The target was the tryptophan synthase alpha chain of Dubosiella newyorkensis.

Target sequence: MSKAFIPYIMCGDPDLETSEKLIASLVEAGADAIELGIPFSDPVAEGPVIQAASSRALQQNVDANALFSLVEKVRKTYTIPLYVMTYSNVVFAYGIEKFVQRMQEVGLQGLILPDVPYEEKEEFDAICRKYQIDLISLITLTSSSRLEKIAKKARGFLYCVSSLGITGTRASLHEEIFDVIEQARDYTPIPCLIGFGISNAQQARQMARKSDGIIIGSAIVQLCEKYGREAPEPVHLFAKSIKEALTM

Starting minibinder sequence: MSLSKEASEELIKLLREFVKDAKKRASKKVDEETKSELLEKLYDEYLDFKEKYGVTDLVQDVFDDLYILIHFNLFHLLDKFREKYEKLIR

Predicted starting complex, target first:
């Protein structure tokens, strides 16, 4: 069974036209799904790389409605699963049910809300289920006592949170995330994907060894920062190298 | 099951100290190595707490939420998280 590759891009970085080309480049490189960020003015950004990307997109006045319009356009050509990663304040400001209904209408598959803790997700999840949107569940190395509860309810994929790389100070922690993934498989057949600061094909292969695949964010956003409107080609080459490594 | 008074006091102390350390490191520079060190520390503290006191749903919430916040660079939310859980633990 092939290993999944899910890249992340910031919608509107550097502009919506480039975002459309980036999606096409990622599909053509073999991405299995794409995660789309919504820019926001709150300093809640995911560190300096993603915060800078959000700022560039905000200069283009990109918001949730712009993302929905981009997805409508992309859906004329592509059926790849598309996920939105955003934060609770964006969803609340839009209206939770309105946001999720628009996701269904434009053909989005799921929603990732990293700032909403497990115990506060049910309100969002009930609405997501109503509109057949997957609210993505997260698991960590510390999730052991409630892994069964999380995994049995999970839809789409399990986002396995790890920041420990192959070059980290404790190699055994890599094996421990794989133990969590192995345990989760007792409770769910959906893919367990590792999200980590992966920047090259060797790291991708290593982290995919005992998972169902990987999620890559900041490395792709860094290429978008570096190449601007010319980012589609270097992003394609990077993504292709990642996907090829996962098939070895 | 609720935590004992001793376990609750230790969890609050751990929470305060971890948040203070994480904010101090984030004020300098956050890169993948710094995040990895924080998450290794958090995991070690989780294992120590689990061995001494066990893990309730509340304990699980605290450690999972901290882990996720660090992973996604959501350091600006750490004070809000700490305040929330100090009230719930007490």
């Amino acid at each position: 069974m092939s290993k999944a590759f899910i890249p992340y891009i910031m919608c509107g970085d550097p502009d919506l036209e480039t975002s459309e080309k980036l999606i096409a480049s990622l599909v053509e490189a073999g991405a299995d799904a794409i995660e789309l960020g919504i820019p926001f003015s709150d300093p809640v950004a995911e560190g300096p790389v993603i915060q800078a990307a959000s700022s560039r997109a905000l200069q283009q006045n990109v918001d949730a409605n712009a993302l929905f319009s981009l997805v409508e356009k992309v859906r004329k050509t592509y059926t790849i699963p598309l996920y939105v990663m955003t934060y609770s304040n964006v969803v609340f400001a839009y209206g939770i049910e309105k946001f999720v209904q628009r996701m269904q209408e434009v053909g989005l598959q799921g929603l990732i809300l990293p700032d909403v803790p497990y115990e506060e997700k049910e309100e969002f999840d009930a609405i997501c289920r109503k509109y057949q949107i997957d609210l993505i569940s997260l698991i960590t190395l510390t999730s052991s006592s409630r892994l069964e509860k999380i995994a049995k309810k999970a839809r789409g994929f399990l986002y396995c949170v790890s920041s420990l790389g192959i070059t980290g100070t404790r190699a055994s922690l890599h094996e421990e995330i794989f133990d969590v993934i192995e345990q989760a498989r007792d409770y769910t057949p959906i893919p367990c994907l590792i999200g980590f600061g992966i920047s090259n094909a060797q790291q991708a292969r290593q982290m995919a060894r005992k998972s169902d695949g990987i999620i890559i964010g900041s490395a792709i956003v860094q290429l978008c920062e570096k190449y601007g409107r010319e980012a589609p080609e270097p992003v394609h080459l990077f993504a292709k190298s990642i996907k090829e490594a996962l098939t070895m | 099951m609720s935590l004992s008074k001793e376990a609750s006091e230790e969890l609050i102390k751990l929470l305060r100290e971890f948040v203070k350390d994480a904010k101090k490191r984030a004020s300098k520079k956050v890169d993948e190595e710094t995040k990895s060190e924080l998450l290794e520390k958090l995991y070690d503290e989780y294992l120590d707490f689990k061995e001494k006191y066990g893990v309730t749903d509340l304990v699980q919430d605290v450690f999972d939420d901290l882990y996720i916040l660090i992973h996604f660079n959501l350091f600006h939310l750490l004070d809000k998280f700490r305040e929330k859980y100090e009230k719930l633990i007490r």

All structures and binding effects described here were computed rather than measured.

## Trial 1

Scoring of Leu39Val/Tyr46Lys/Asn73Leu placed its predicted binding far below that of the template (the best design so far, initially the starting sequence). In binder helix 2, Tyr46 had rested on target Thr142 and hydrogen-bonded to Ser144, whereas lysine only grazed Thr142. Val39 still met target Ser163, and loop residue Leu73 added a backbone hydrogen bond to target Glu46. Losing the aromatic ring was a plausible cause, although no swap was isolated.

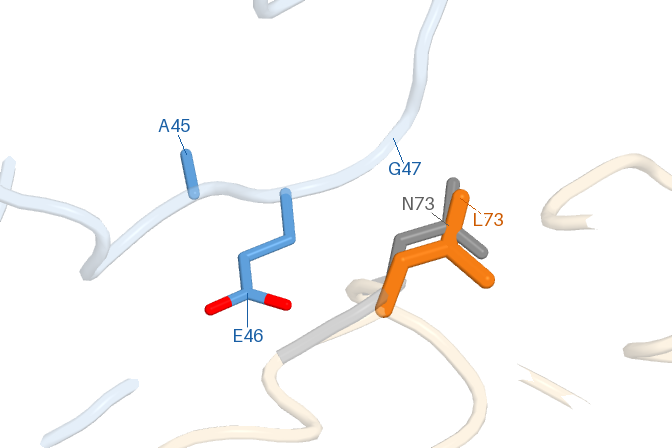
Asn73Leu beside target Ala45, Glu46 and Gly47, with the old side chain gray, the new one orange and target residues blue. These views use one predicted model apiece and draw its polar contacts as dashes; the description keeps to bonds found in a majority of the models.

## Trial 2

For Asp57Gln/Asp64Lys, both in helix 3, the computed verdict was a severely impaired binder. Asp57 had paired with target Lys149, while Asp64 had hydrogen-bonded to target Thr140, Thr142 and Ser143 and formed a salt bridge with Arg146. The variant could not be placed reliably, but removing two acids and adding a lysine probably suited this basic patch poorly.

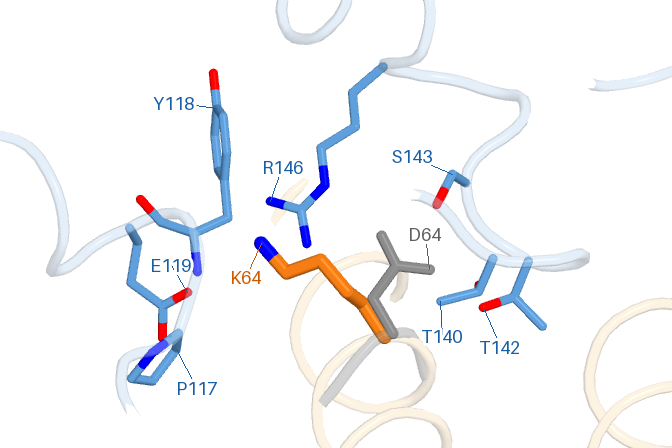
Asp64Lys laid onto the template's pose, near target Thr140, Thr142, Ser143 and Arg146.

## Trial 3

When Tyr67His/Tyr85Lys was introduced, predicted affinity held about level. In helix 3, His67 preserved the tyrosine's contacts with target Thr140, Leu141 and Val161 and added a hydrogen bond to the Val161 backbone. In helix 4, Lys85 replaced a hydrogen bond to target Glu119 with a salt bridge. Each apparently filled its predecessor's role, and neither was carried forward.

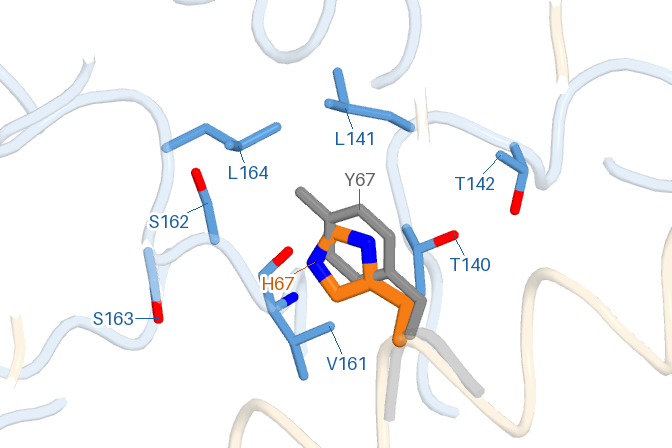
Tyr67His with target Thr140, Leu141 and Val161.

## Trial 4

The Glu32Arg/Phe72Leu change seemed to hurt predicted binding badly. Glu32 in helix 2 had only brushed target Gly197, but Phe72, at the end of helix 3, had occupied a hydrophobic pocket of target Met85, Pro114, Leu138 and Tyr159. No dependable pose emerged for the variant, so poorer filling by leucine remained an inference.

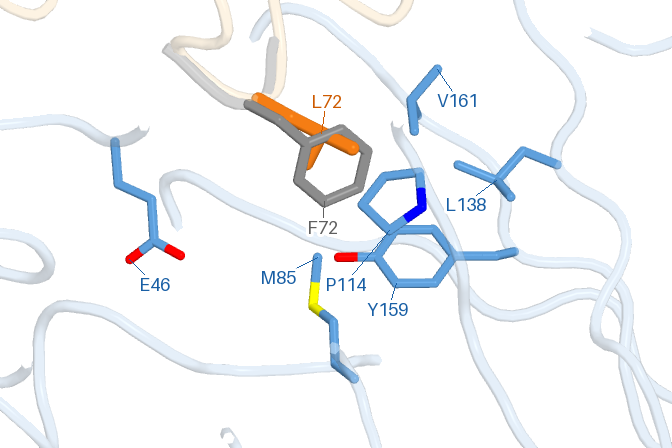
Phe72Leu among target Met85, Pro114, Leu138 and Tyr159.

## Trial 5

Modelling ranked Leu39Ala/Tyr43Phe/Leu74Ile below the template. Ala39 nearly lost touch with target Ser163. In helix 2, Phe43 retained the tyrosine's contacts with target Leu141, Leu173 and Glu176, and loop residue Ile74 still lay against target Tyr87, Pro114 and Asp115. Reduced packing at position 39 may have mattered, though the other swaps could not be excluded.

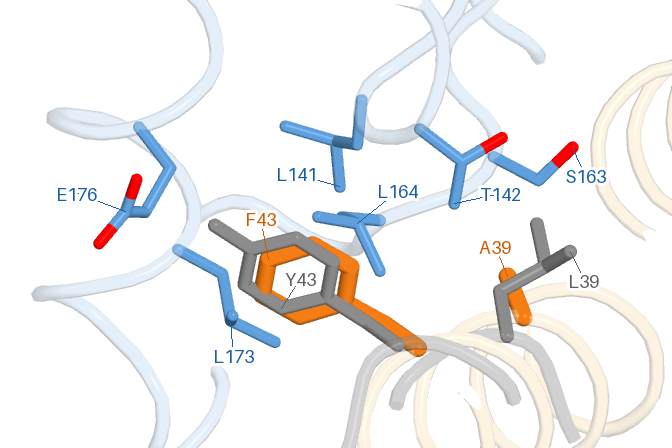
Tyr43Phe and Leu39Ala with target Leu141, Ser163, Leu173 and Glu176.

## Trial 6

Asp61Glu/Tyr67Ile was predicted to be a roughly equivalent binder. In helix 3, Glu61 touched target Arg146 without the aspartate's salt bridge and remained near the like-charged Glu119. Ile67 kept target Thr140 but exchanged Leu141 and Val161 for Thr142, suggesting that position 67 did not require a ring. The template was unchanged.

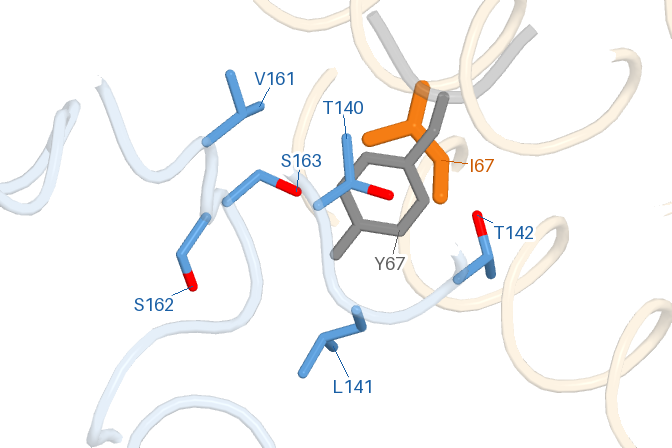
Tyr67Ile with target Thr140, Leu141, Thr142 and Val161.

## Trial 7

With Tyr43Gln/Asp61Glu/Leu77Arg in the binder, predicted affinity fell sharply. Gln43 still reached target Leu141 and Leu173 but no longer Glu176, and a new salt bridge from Arg77 in helix 4 to target Asp115 did not compensate. Since Asp61Glu had been tolerated in trial 6, a likelier cause was the polar amide replacing a ring against two leucines, although Arg77 may have contributed.

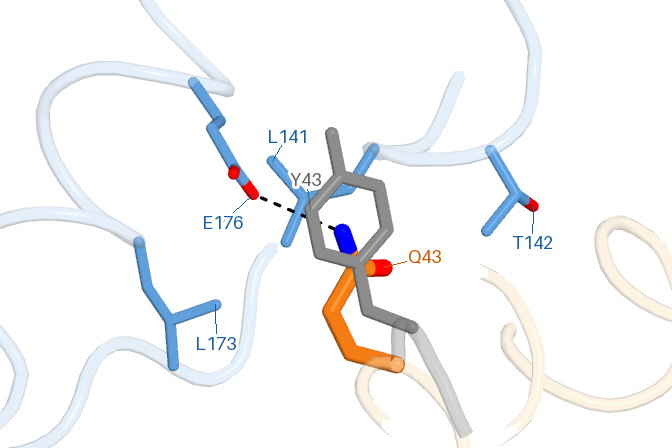
Tyr43Gln facing target Leu141, Leu173 and Glu176.

## Trial 8

The Asp64Asn/Phe72Ile/Tyr85Phe swaps appeared to weaken modelled binding greatly. Asn64 kept hydrogen bonds to target Thr140 and Ser143 but lost the salt bridge with Arg146. Ile72 reached only Pro114 in the target pocket, and Phe85 lacked the hydroxyl that had bonded to target Glu119. Any of these losses could have contributed.

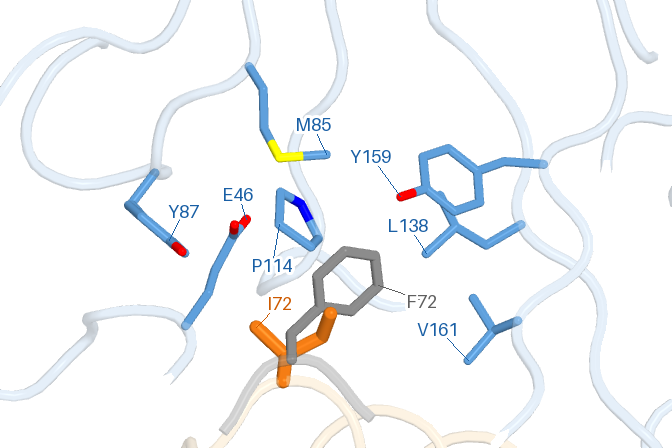
Phe72Ile with target Met85, Pro114, Leu138 and Tyr159.

## Trial 9

The prediction for Glu32Asn/Ile68Thr put it below the template. Ile68 in helix 3 had nestled against target Pro114, Leu138 and Thr140, of which the smaller, more polar threonine retained only Pro114. Binder position 32 stayed peripheral, so lost hydrophobic packing was the likelier explanation.

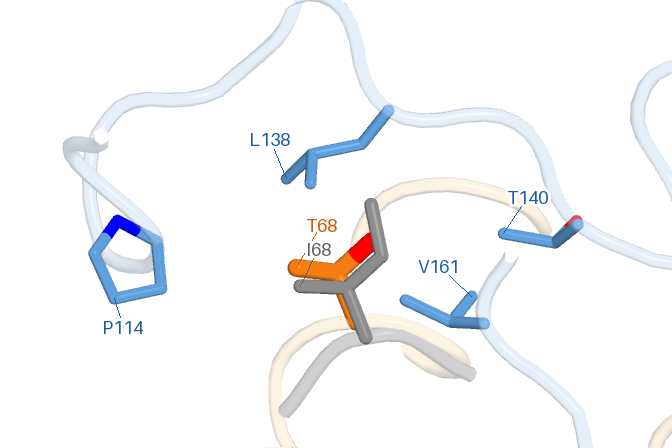
Ile68Thr beside target Pro114, Leu138 and Thr140.

## Trial 10

The computed verdict on Glu32Asp/Lys35Arg/Tyr43Val was an impaired binder. Helix 2 positions 32 and 35 had little target contact before or after. Val43 kept target Leu141 but fell short of Leu173 and Glu176, suggesting that a large side chain was needed to span this surface.

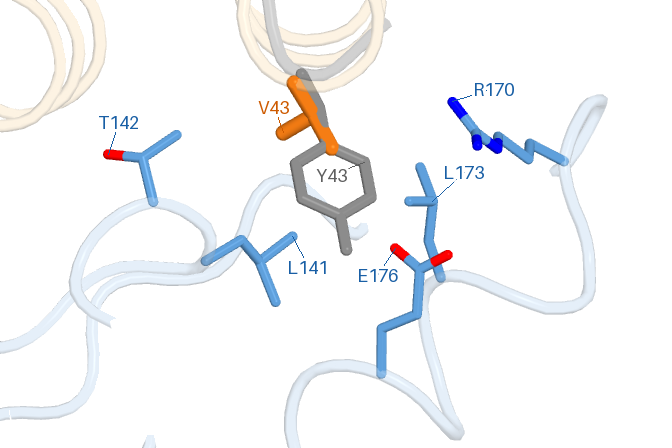
Tyr43Val with target Leu141, Leu173 and Glu176.

## Trial 11

On introducing Ser36Asn/Gln60Asp/Phe63Gln, expected affinity dropped. In helix 3, Gln60 had hydrogen-bonded to target Ser145 and the Thr142 backbone while touching Ser143 and Arg146; aspartate kept only a bond to Ser145. Gln63 met target Thr142 as the phenylalanine had, and Asn36 in helix 2 settled against target Leu164. Binder Tyr46 also lost its contacts, so a looser hold on target residues 142 to 146 may have been responsible.

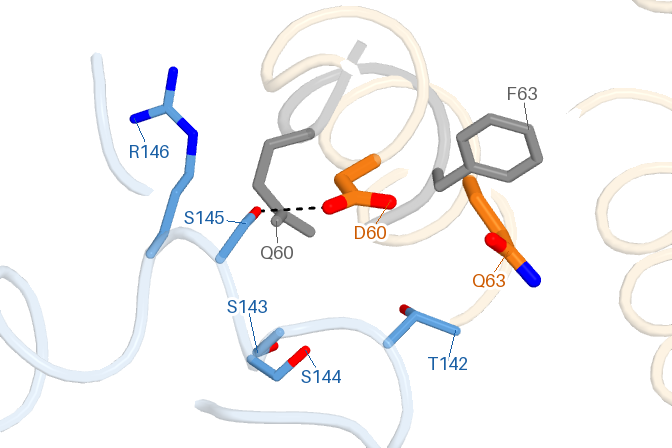
Gln60Asp and Phe63Gln alongside target Thr142 through Arg146.

## Trial 12

The Gln60Ser/Phe81Lys change seemed to help predicted binding, and this variant became the template. Ser60 gave up the glutamine's bonds to target Ser145 but hydrogen-bonded to the backbones of Thr142 and Ser143, while binder Thr56 and Asp57 took over Ser145. In helix 4, Phe81 had made no consistent contact, whereas Lys81 bonded to the backbone of target Asp115. Either swap could have supplied the gain, which came despite binder Asp64 losing its salt bridge.

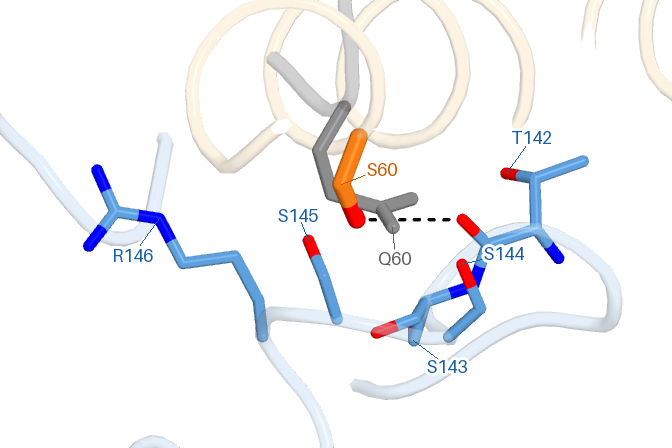
Gln60Ser with target Thr142, Ser143, Ser145 and Arg146.

## Trial 13

Computation placed Tyr43Ile/Phe72Asp/Lys84Leu far below the new template. Ile43 lost target Glu176, and Leu84 in helix 4 forfeited salt bridges with target Glu119 and Glu120. Asp72 retained only target Pro114, and bringing a charge to that hydrophobic pocket was probably costly as well.

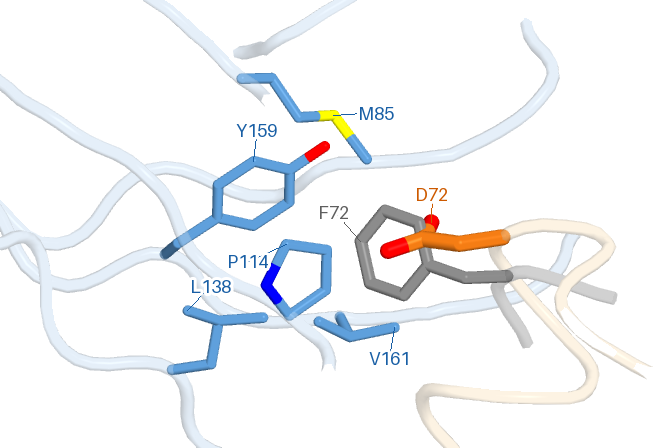
Phe72Asp near target Met85, Pro114, Leu138 and Tyr159.

## Trial 14

Glu40Gln/Asn73Gly was modelled as an essentially equivalent binder and was not adopted. In helix 2, Gln40 lost the glutamate's salt bridge with target Arg170. Gly73 gave up packing against target Glu46 and Gly47 but bonded to Glu46 backbone to backbone. Neither original side chain appeared essential, though new hydrogen bonds from binder Lys35 and His71 may have compensated.

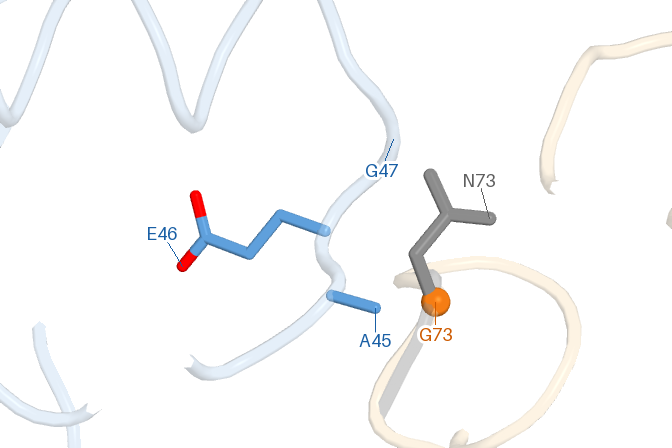
Asn73Gly beside target Ala45, Glu46 and Gly47.

## Trial 15

When Glu40Thr/Asp61Glu/His76Phe was introduced, predicted affinity rose, and all three swaps entered the template. His76 in helix 4 had only skimmed target Ala45, whereas Phe76 packed against target Phe40. Thr40 and Glu61 touched target Arg170 and Arg146, respectively, without the former salt bridges, while binder Asp64 regained its bridge to Arg146. The new aromatic contact was a plausible source of the gain but was not tested alone.

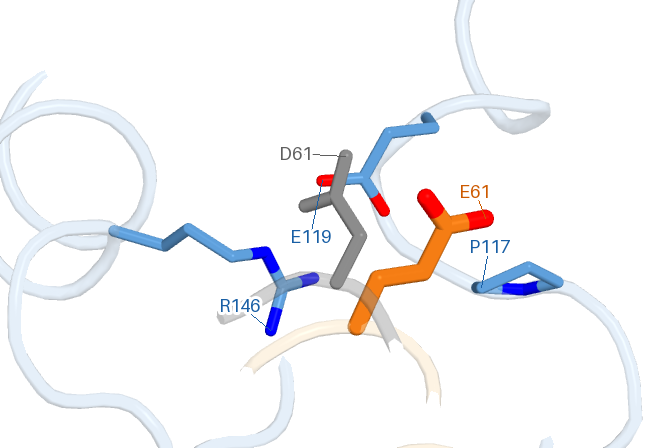
Asp61Glu with target Pro117, Glu119 and Arg146.

## Trial 16

The Ser36Thr/Asp64Trp/Tyr67Ser change appeared to hurt computed binding, and the template stood. Trp64 reached target Pro117 and Leu138 but lost the Arg146 salt bridge and much of the aspartate's hydrogen bonding. Thr36 lost bonds to target Ser163 and Leu164, and Ser67 scarcely reached target Thr140, where tyrosine had also covered Val161. The added packing apparently did not repay these losses.

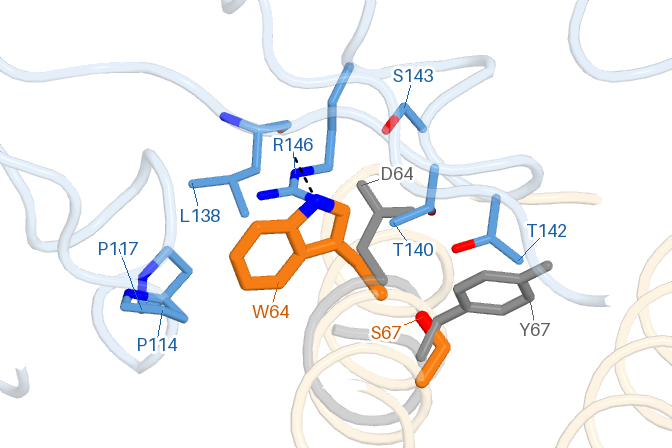
Asp64Trp and Tyr67Ser with target Pro117, Leu138, Thr140 and Arg146.

## Resulting design and target preferences

The best design, from trial 15, carried Glu40Thr/Gln60Ser/Asp61Glu/His76Phe/Phe81Lys and was predicted to bind far better than the starting sequence, with a confidently modelled interface.

Final sequence: MSLSKEASEELIKLLREFVKDAKKRASKKVDEETKSELLTKLYDEYLDFKEKYGVTDLVSEVFDDLYILIHFNLFFLLDKKREKYEKLIR

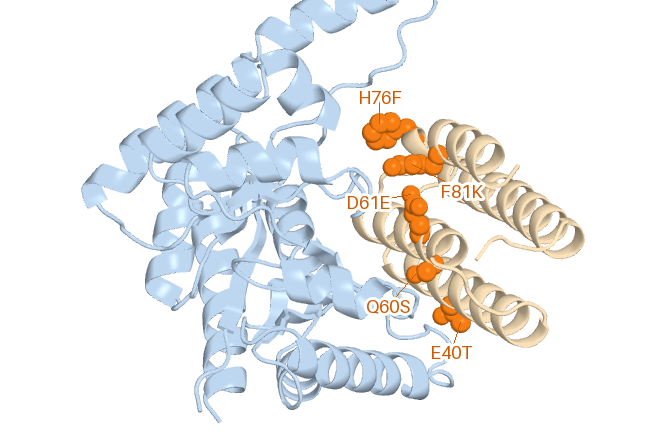
The final complex, with the target pale blue, the binder pale orange and side chains that differ from the start as orange spheres.

The predictions favored a binder whose helix 3 combined polar and hydrophobic anchors: Asp64 for the hydroxyl-rich target segment beside Arg146, and Ile68 and Phe72 for the pocket around target Pro114 and Leu138. On helix 2, they favored the large ring of Tyr43 across target Leu141, Leu173 and Glu176. Every variant altering one of these four positions ranked lower, though always with other swaps present.

Predicted gains accompanied a small hydrogen-bonding serine at binder position 60 together with Lys81, and an aromatic Phe76 together with Thr40 and Glu61. Positions 40, 61 and 73 allowed some variation, and position 67 accepted histidine or isoleucine. The predictions argued against removing or reversing the charge at 64, placing smaller or more polar residues at 43, 68 or 72, and, less certainly, trimming Leu39, replacing Tyr46 or removing Lys84 from beside the target's acidic Glu119 and Glu120.